# Recognition of a TfoX N-terminal domain by a helical minibinder

A proline set within a helix, directly after a tryptophan, marked the binding site on this TfoX N-terminal domain-containing protein from Microbacteriaceae. Beside it ran another helix bearing an asparagine and leucines, with acidic residues around the edges. All structures and binding outcomes described here were calculated rather than measured.

Target sequence: MVSSVAATESYENLAVLMRDEEGVAVTGDGLTVHGTVFAFLDGDDLVVELPAARGADLQERGIARAHAAEGSPARDWVRVDDQQLWPELAGEAHTFVGEPAVGGDS

Starting binder, 84 residues: SEEEKRRENLEKLKELKEKLDEIAKEIKEKGGPDEEAVKREARRLIREYLPYLNMFMLALLAYKYRKYSAIYEAVLEIMEEVQQ

Modelled complex:
């Protein structure tokens, strides 16, 4: 999908601040934490990976929409077009994707 | 051009971020100085850059500095003033 100038600008601003966060790199595939993508721009939407319950809640409230990623289920990825929510949701995705496994794996 | 203005605004956001980072560093090193003085300094600084900022950039700054109460409150107060 082609991104608008406004969405591209907002995403670039988001990337400037997010790259200071722990483990973050800005790549052609999106914002990564320790090499794993947690957010990217698609069209006018920020696409973020969140805990399933959080994503479902946002969708139920009409705040986000499901993201149908090629070759994978969309339930862990949601689309957000309200730019006012991008900083918080990108931050939540950064924490979720970048959080090391605790208790369950050790 | 619109692209030149975009680049200038982005550059100014980076400059402001660097200056706010210096304030945050002082807070960490000194263990919580006078919060009202810090908030006033942050507000003055943000106002200096305001012609280059939009509401989204202010929201980004609020999120980034959310754990530094004086800076966070300064950003929120500026956001409220801009909306008036």

The binder met the site with its first and third helices. From the first, Leu10 and Leu13 lay against target Asn13, while Lys17 paired with target Asp20. From the third, Phe56, Leu60 and Tyr63 surrounded target Pro87, and Lys64 reached target Leu17 and Asp20. Each trial mutated the binder and was compared with the running best, initially this design.

1. Arginine 6 to methionine with phenylalanine 56 to tyrosine was predicted to bind worse, and the starting design was retained. Met6 still touched target Glu9 but could not form the arginine's salt bridge to Glu12. Tyr56 kept the ring's contacts and added a hydrogen bond to the backbone of target Ser10. The cost may have come from the lost charge pair or from confining a hydroxyl group.

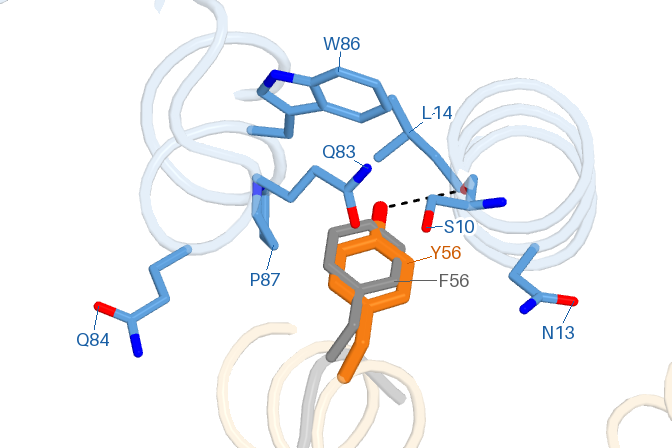
Phenylalanine 56 to tyrosine, with the old side chain in gray, the new in orange, and target residues including Ser10, Trp86 and Pro87 in blue. Dashes in these pictures mark polar contacts in a single prediction; the text counts only contacts that most of the models share.

2. Asparagine 54 to histidine and phenylalanine 56 to histidine were predicted to be tolerated, without displacing the running best. In the binder's loop, His54 gained a hydrogen bond to target Glu9. His56 left target Trp86 and Pro87 and hydrogen-bonded to Asn13, while binder Met55 and Ala59 settled against target Gln84. These gains plausibly offset the lost nonpolar packing.

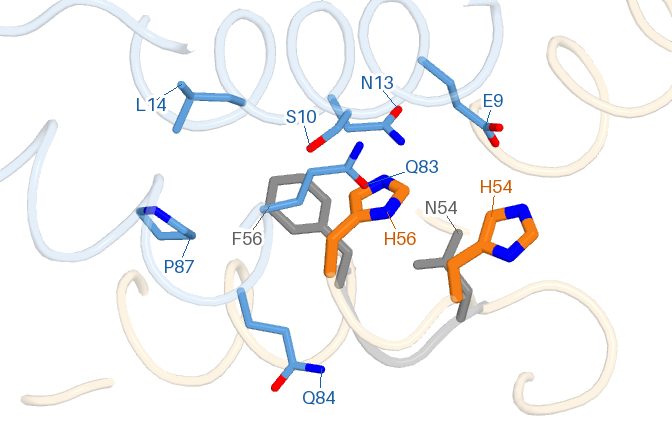
Histidines introduced at 54 and 56, with target Glu9, Asn13 and Gln83.

3. Leucine 60 to alanine with lysine 64 to glutamate was far less likely to bind, by the model, and was dropped. No reliable complex emerged. Leu60 had spanned target Asn13, Leu14, Leu17 and Pro87, and Lys64 had paired with Asp20. Placing a carboxylate beside that aspartate probably turned attraction into repulsion, although the smaller side chain at 60 was not assessed separately.

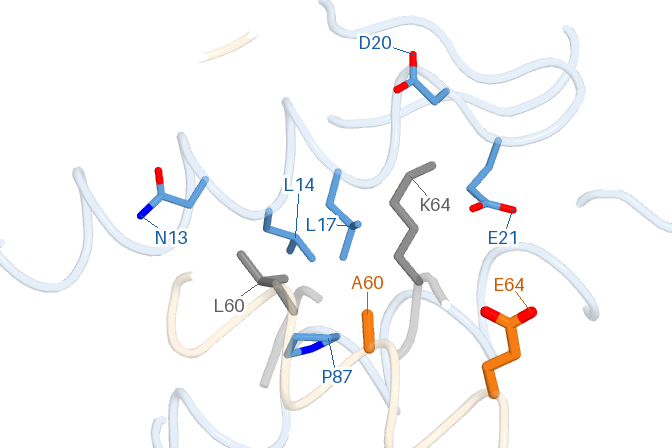
Leucine 60 to alanine and lysine 64 to glutamate, with target Leu17, Asp20 and Pro87.

4. The calculation was indifferent to leucine 10 to isoleucine with methionine 55 to leucine, so neither was kept. Ile10 only grazed target Glu12, Asn13 and Val16, where leucine had rested on the latter two. Residue 55 brushed target Gln84 in either form. Both positions appeared to allow some variation in nonpolar shape.

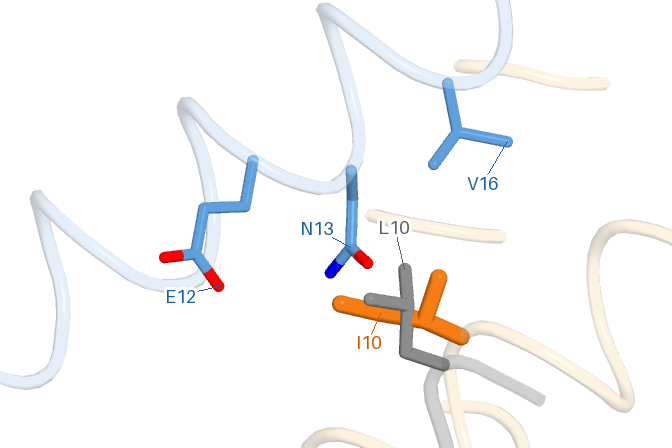
Leucine 10 to isoleucine, with target Glu12, Asn13 and Val16.

5. Leucine 13 to isoleucine, alanine 59 to tyrosine and leucine 61 to arginine were together predicted to be highly damaging and were discarded. The model could not place the binder with confidence. Binder Leu13 had packed against target Asn13 and Leu17, while Ala59 had skimmed target Gln84 and Pro87, and Leu61 had skimmed target Leu17. Altered branching, a bulky ring or a new charge could each have disturbed the fit.

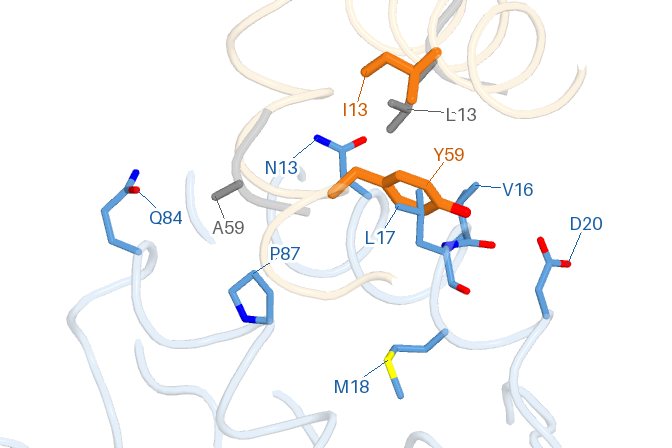
Alanine 59 to tyrosine and leucine 13 to isoleucine, overlaid on the earlier pose, with target Asn13, Leu17, Gln84 and Pro87.

6. Arginine 47 to glutamate with alanine 59 to isoleucine was strongly favored by the calculation and became the running best. Ile59 packed against target Gln84 and Pro87, which alanine had scarcely reached, though binder Arg6 lost its salt bridge to target Glu12. Residue 47, on the second helix, had no lasting target contact in either form. Filling the space beside the proline was the likelier explanation, but an indirect effect of Glu47 remained possible.

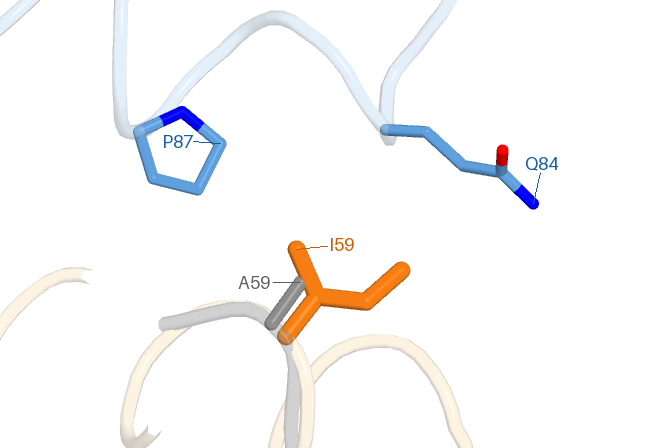
Alanine 59 to isoleucine, with target Gln84 and Pro87.

7. With lysine 14 to isoleucine and tyrosine 63 to glutamine, the design was predicted to bind better, and both were carried forward. Ile14 kept the contact with target Val16, offering it a wholly nonpolar partner. Gln63 retained target Pro87 and Glu88 but gave up Gly91. Binder Lys64 also gained a hydrogen bond to the backbone of target Leu17, while binder Lys17 no longer packed against target Asp20. The tyrosine ring appeared dispensable.

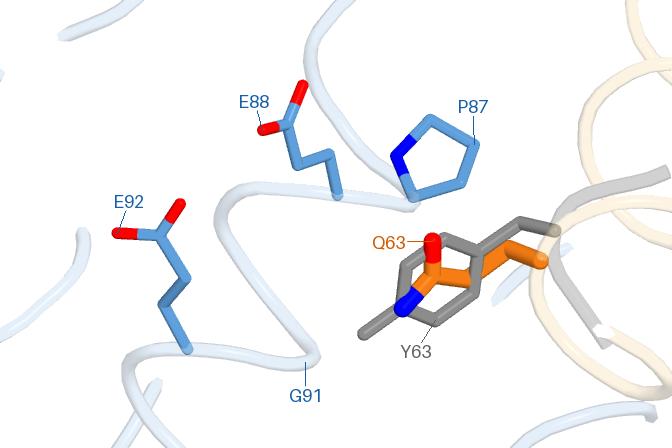
Tyrosine 63 to glutamine, with target Pro87, Glu88 and Gly91.

8. Isoleucine 59 to leucine with lysine 64 to arginine left predicted binding about the same, and the running best stood. Leu59 kept target Gln84 but lost Pro87. Arg64 preserved the lysine's bond to the target Leu17 backbone and its salt bridge, by then to Glu21. Binder Leu60 took over the packing against target Leu17. Either basic residue seemed able to supply the polar contacts.

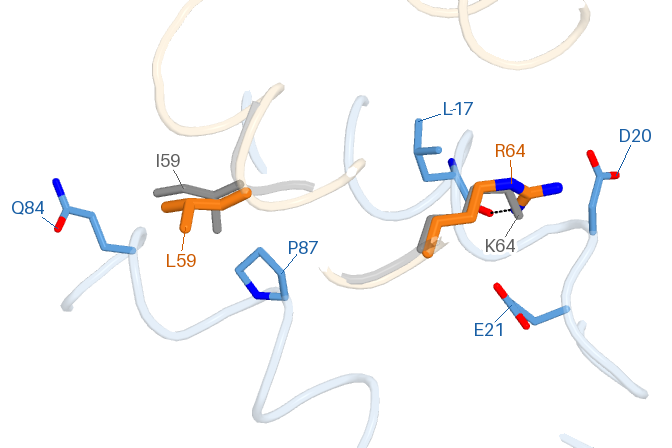
Lysine 64 to arginine and isoleucine 59 to leucine, with target Leu17, Glu21, Gln84 and Pro87.

9. Leucine 10 to alanine, leucine 13 to lysine and leucine 60 to valine were predicted to bind far worse and were set aside. The binder's placement became uncertain. All three leucines had bordered target Asn13, also covering Val16, Leu17 and Leu14 between them. Shortening two and putting a charge in place of the other probably undermined this shared nonpolar surface.

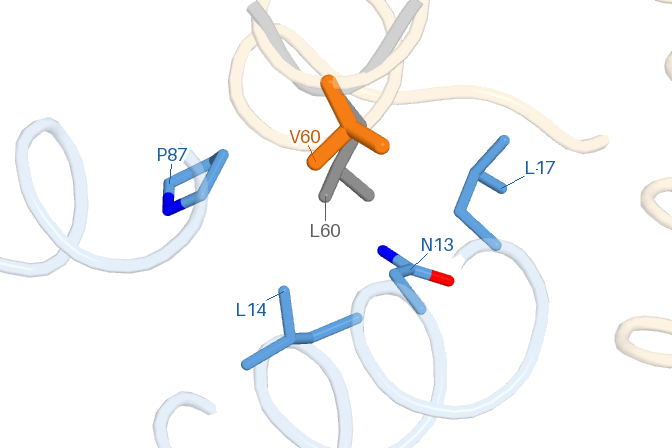
Leucine 60 to valine, with target Asn13, Leu14 and Pro87.

10. The calculation strongly disfavored isoleucine 14 to leucine with phenylalanine 56 to glutamine, and neither was adopted. Leu14 of the binder still met target Val16. Gln56 hydrogen-bonded to the target Ser10 backbone and touched Pro87, but lost Asn13, Gln83 and Trp86. Binder Gln63 gained a bond to the target Pro87 backbone as Lys64 lost its own to Leu17. The new hydrogen bonds apparently could not replace the ring's broad packing.

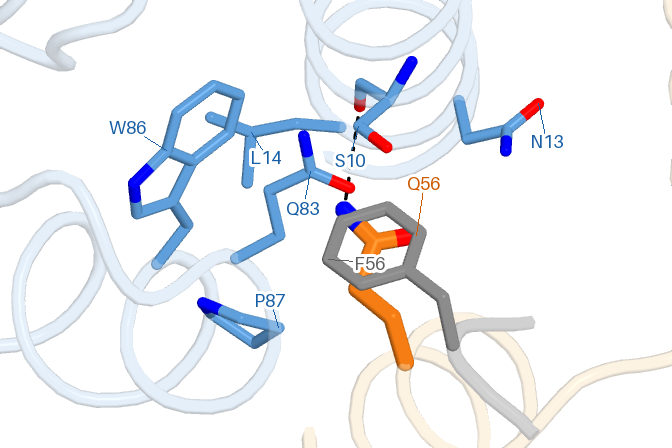
Phenylalanine 56 to glutamine, with target Ser10, Asn13, Trp86 and Pro87.

11. Leucine 60 to alanine, glutamine 63 to arginine and tyrosine 65 to phenylalanine were predicted to be advantageous, giving a new running best. Ala60 touched only target Pro87, but binder Phe56 now reached target Leu14 and binder Leu61 packed against target Leu17. Arg63 kept its predecessor's packing and paired with target Glu21, while binder Arg66 paired with Glu88. Residue 65 stayed out of steady contact. The smaller residue at 60 may have let its neighbors approach, and its acceptance here pointed to Glu64 as the likelier problem in trial 3.

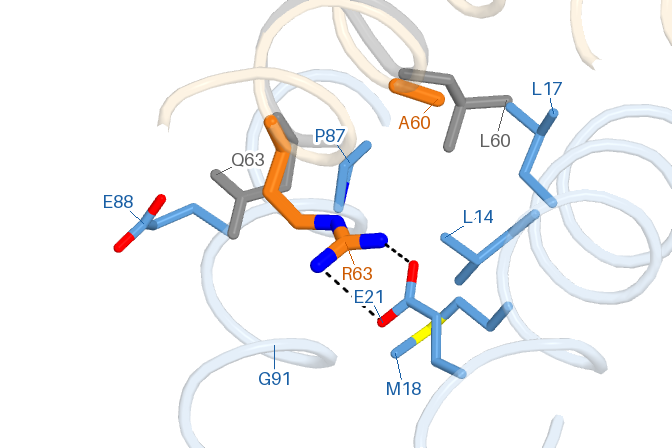
Glutamine 63 to arginine and leucine 60 to alanine, with target Glu21, Pro87 and Glu88.

12. Leucine 61 to alanine with lysine 64 to leucine made binding much less likely, by the model, and was rejected. No dependable arrangement was found. Both original residues had rested on target Leu17, and Lys64 had also bonded to its backbone and paired with Asp20 and Glu21. A leucine side chain could supply none of those polar interactions, and alanine probably left target Leu17 less covered.

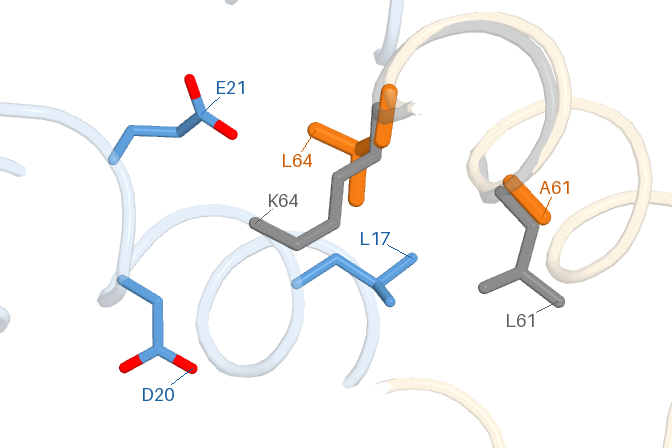
Lysine 64 to leucine and leucine 61 to alanine, with target Leu17, Asp20 and Glu21.

13. Alanine 60 to methionine with arginine 63 to isoleucine was predicted to bind much worse, leaving the running best unchanged. The model gave no trustworthy complex. Methionine may have crowded target Pro87 in the rearranged interface, although leucine had fitted earlier. Isoleucine removed the salt bridge to target Glu21 and, unlike tyrosine or glutamine, offered no polar group near Glu88.

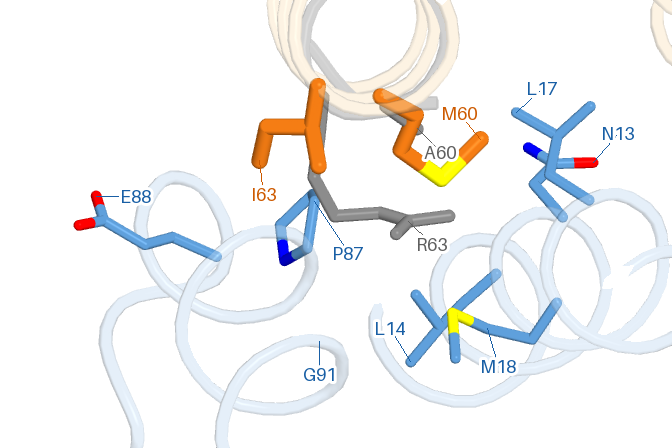
Arginine 63 to isoleucine and alanine 60 to methionine, with target Leu14, Pro87 and Glu88.

14. Arginine 6 to histidine and arginine 63 to lysine were predicted to be roughly neutral and were not retained. His6 exchanged contact with target Val5 for a hydrogen bond to Glu12, staying against Glu9, which binder Glu2 now approached with like charge. Lys63 packed against target Pro87 and Glu88 without pairing with Glu21. That salt bridge thus seemed optional, unless His6 compensated for it.

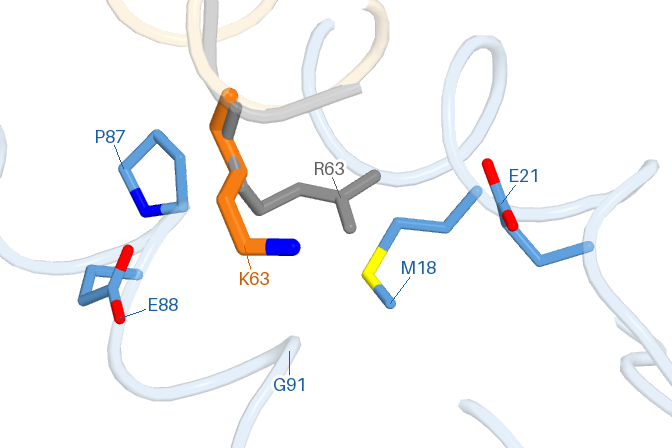
Arginine 63 to lysine, with target Glu21, Pro87 and Glu88.

15. Leucine 10 to valine, lysine 17 to arginine and leucine 61 to glutamine were heavily disfavored by the calculation and were abandoned. The binder moved to a different pose, these residues leaving the target's Asn13-to-Asp20 stretch. Val10 met target Glu88 and Leu89, Arg17 paired with Asp82, and Gln61 bonded to Gln84. Weaker nonpolar coverage of target Val16 and Leu17 may have allowed the shift.

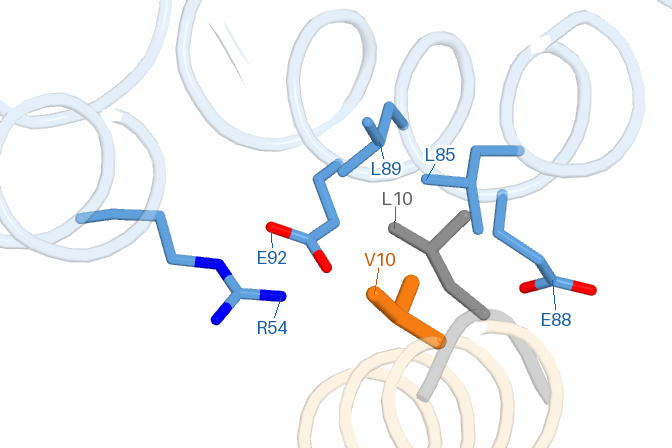
Leucine 10 to valine, with the old binder overlaid on the new pose, near target Glu88 and Leu89.

16. Arginine 6 to aspartate, leucine 13 to lysine and phenylalanine 56 to leucine were predicted to be severely damaging and went no further. No pose was convincing. Aspartate brought negative charge toward target Glu9, lysine replaced a nonpolar partner of target Leu17, and leucine lacked the flat ring that had reached from target Ser10 to Trp86. Any of these could have contributed.

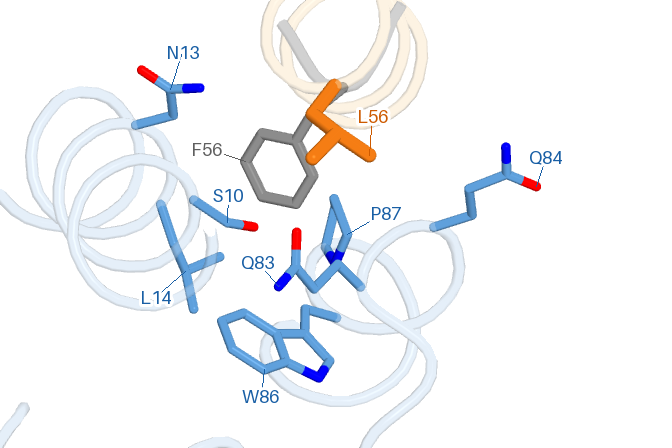
Phenylalanine 56 to leucine, with target Ser10, Leu14, Trp86 and Pro87.

17. The design with leucine 13 to serine and lysine 64 to alanine was far less likely to bind, by the model, and was not kept. In an altered pose, Ser13 only brushed target Gln84 and Leu85, and Ala64 had no stable partner. Both original side chains had held target Leu17, so shortening them together probably released that part of the site.

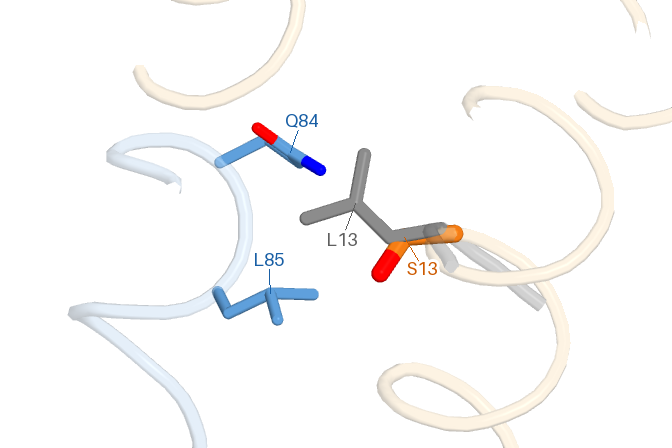
Leucine 13 to serine, with the old binder overlaid on the new pose, near target Gln84 and Leu85.

18. Leucine 13 to asparagine, leucine 61 to phenylalanine and lysine 64 to arginine were predicted to bind worse and were not adopted. The binder's new asparagine hydrogen-bonded to target Asn13 but left Leu17, which Phe61 only grazed. Arg64 kept the backbone bond and target Asp20 but lost Glu21. Binder Arg6 and Asn9 gained polar contacts, while Leu10 and Phe56 lost some packing. Since Arg64 had been tolerated in trial 8, poorer coverage of target Leu17 was the more plausible cause.

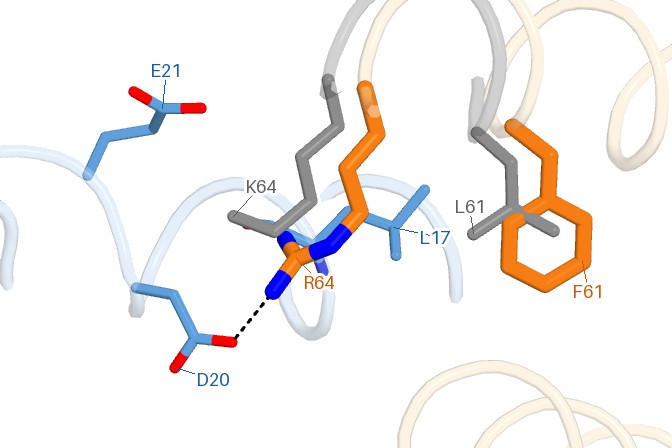
Lysine 64 to arginine and leucine 61 to phenylalanine, with target Leu17, Asp20 and Glu21.

The design from trial 11 was the best overall, with a confidently modelled interface and far better predicted binding than the start. It carried Ile14, Glu47, Ile59, Ala60, Arg63 and Phe65.

Final sequence: SEEEKRRENLEKLIELKEKLDEIAKEIKEKGGPDEEAVKREARRLIEEYLPYLNMFMLIALARKFRKYSAIYEAVLEIMEEVQQ

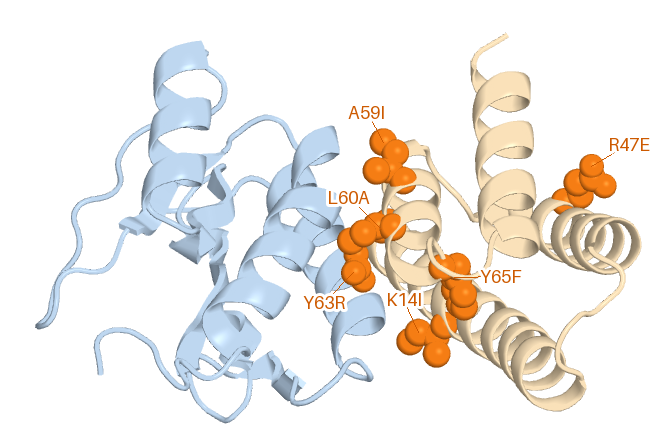
The final complex, with the target in pale blue, the binder in pale orange and side chains differing from the start as orange spheres.

The predictions favored a nonpolar center with basic residues along its acidic edge, though mutations were always tested in groups. Around target Trp86 and Pro87, they preferred a ring at binder position 56, best supported for phenylalanine, and isoleucine or leucine at 59. Alanine sufficed at 60 with suitable neighbors. Target Val16 was well served by binder Leu10 and Ile14, and target Leu17 by leucines at binder positions 13 and 61, where every replacement came in a disfavored design. Target Asp20, Glu21 and Glu88 suited basic partners: lysine at binder position 17, lysine or arginine at 64, arginine at 66, and a long polar or basic residue at 63. The calculations argued against placing acids opposite target carboxylates, removing the positive charge at 64, and trading broad nonpolar packing for an isolated hydrogen bond.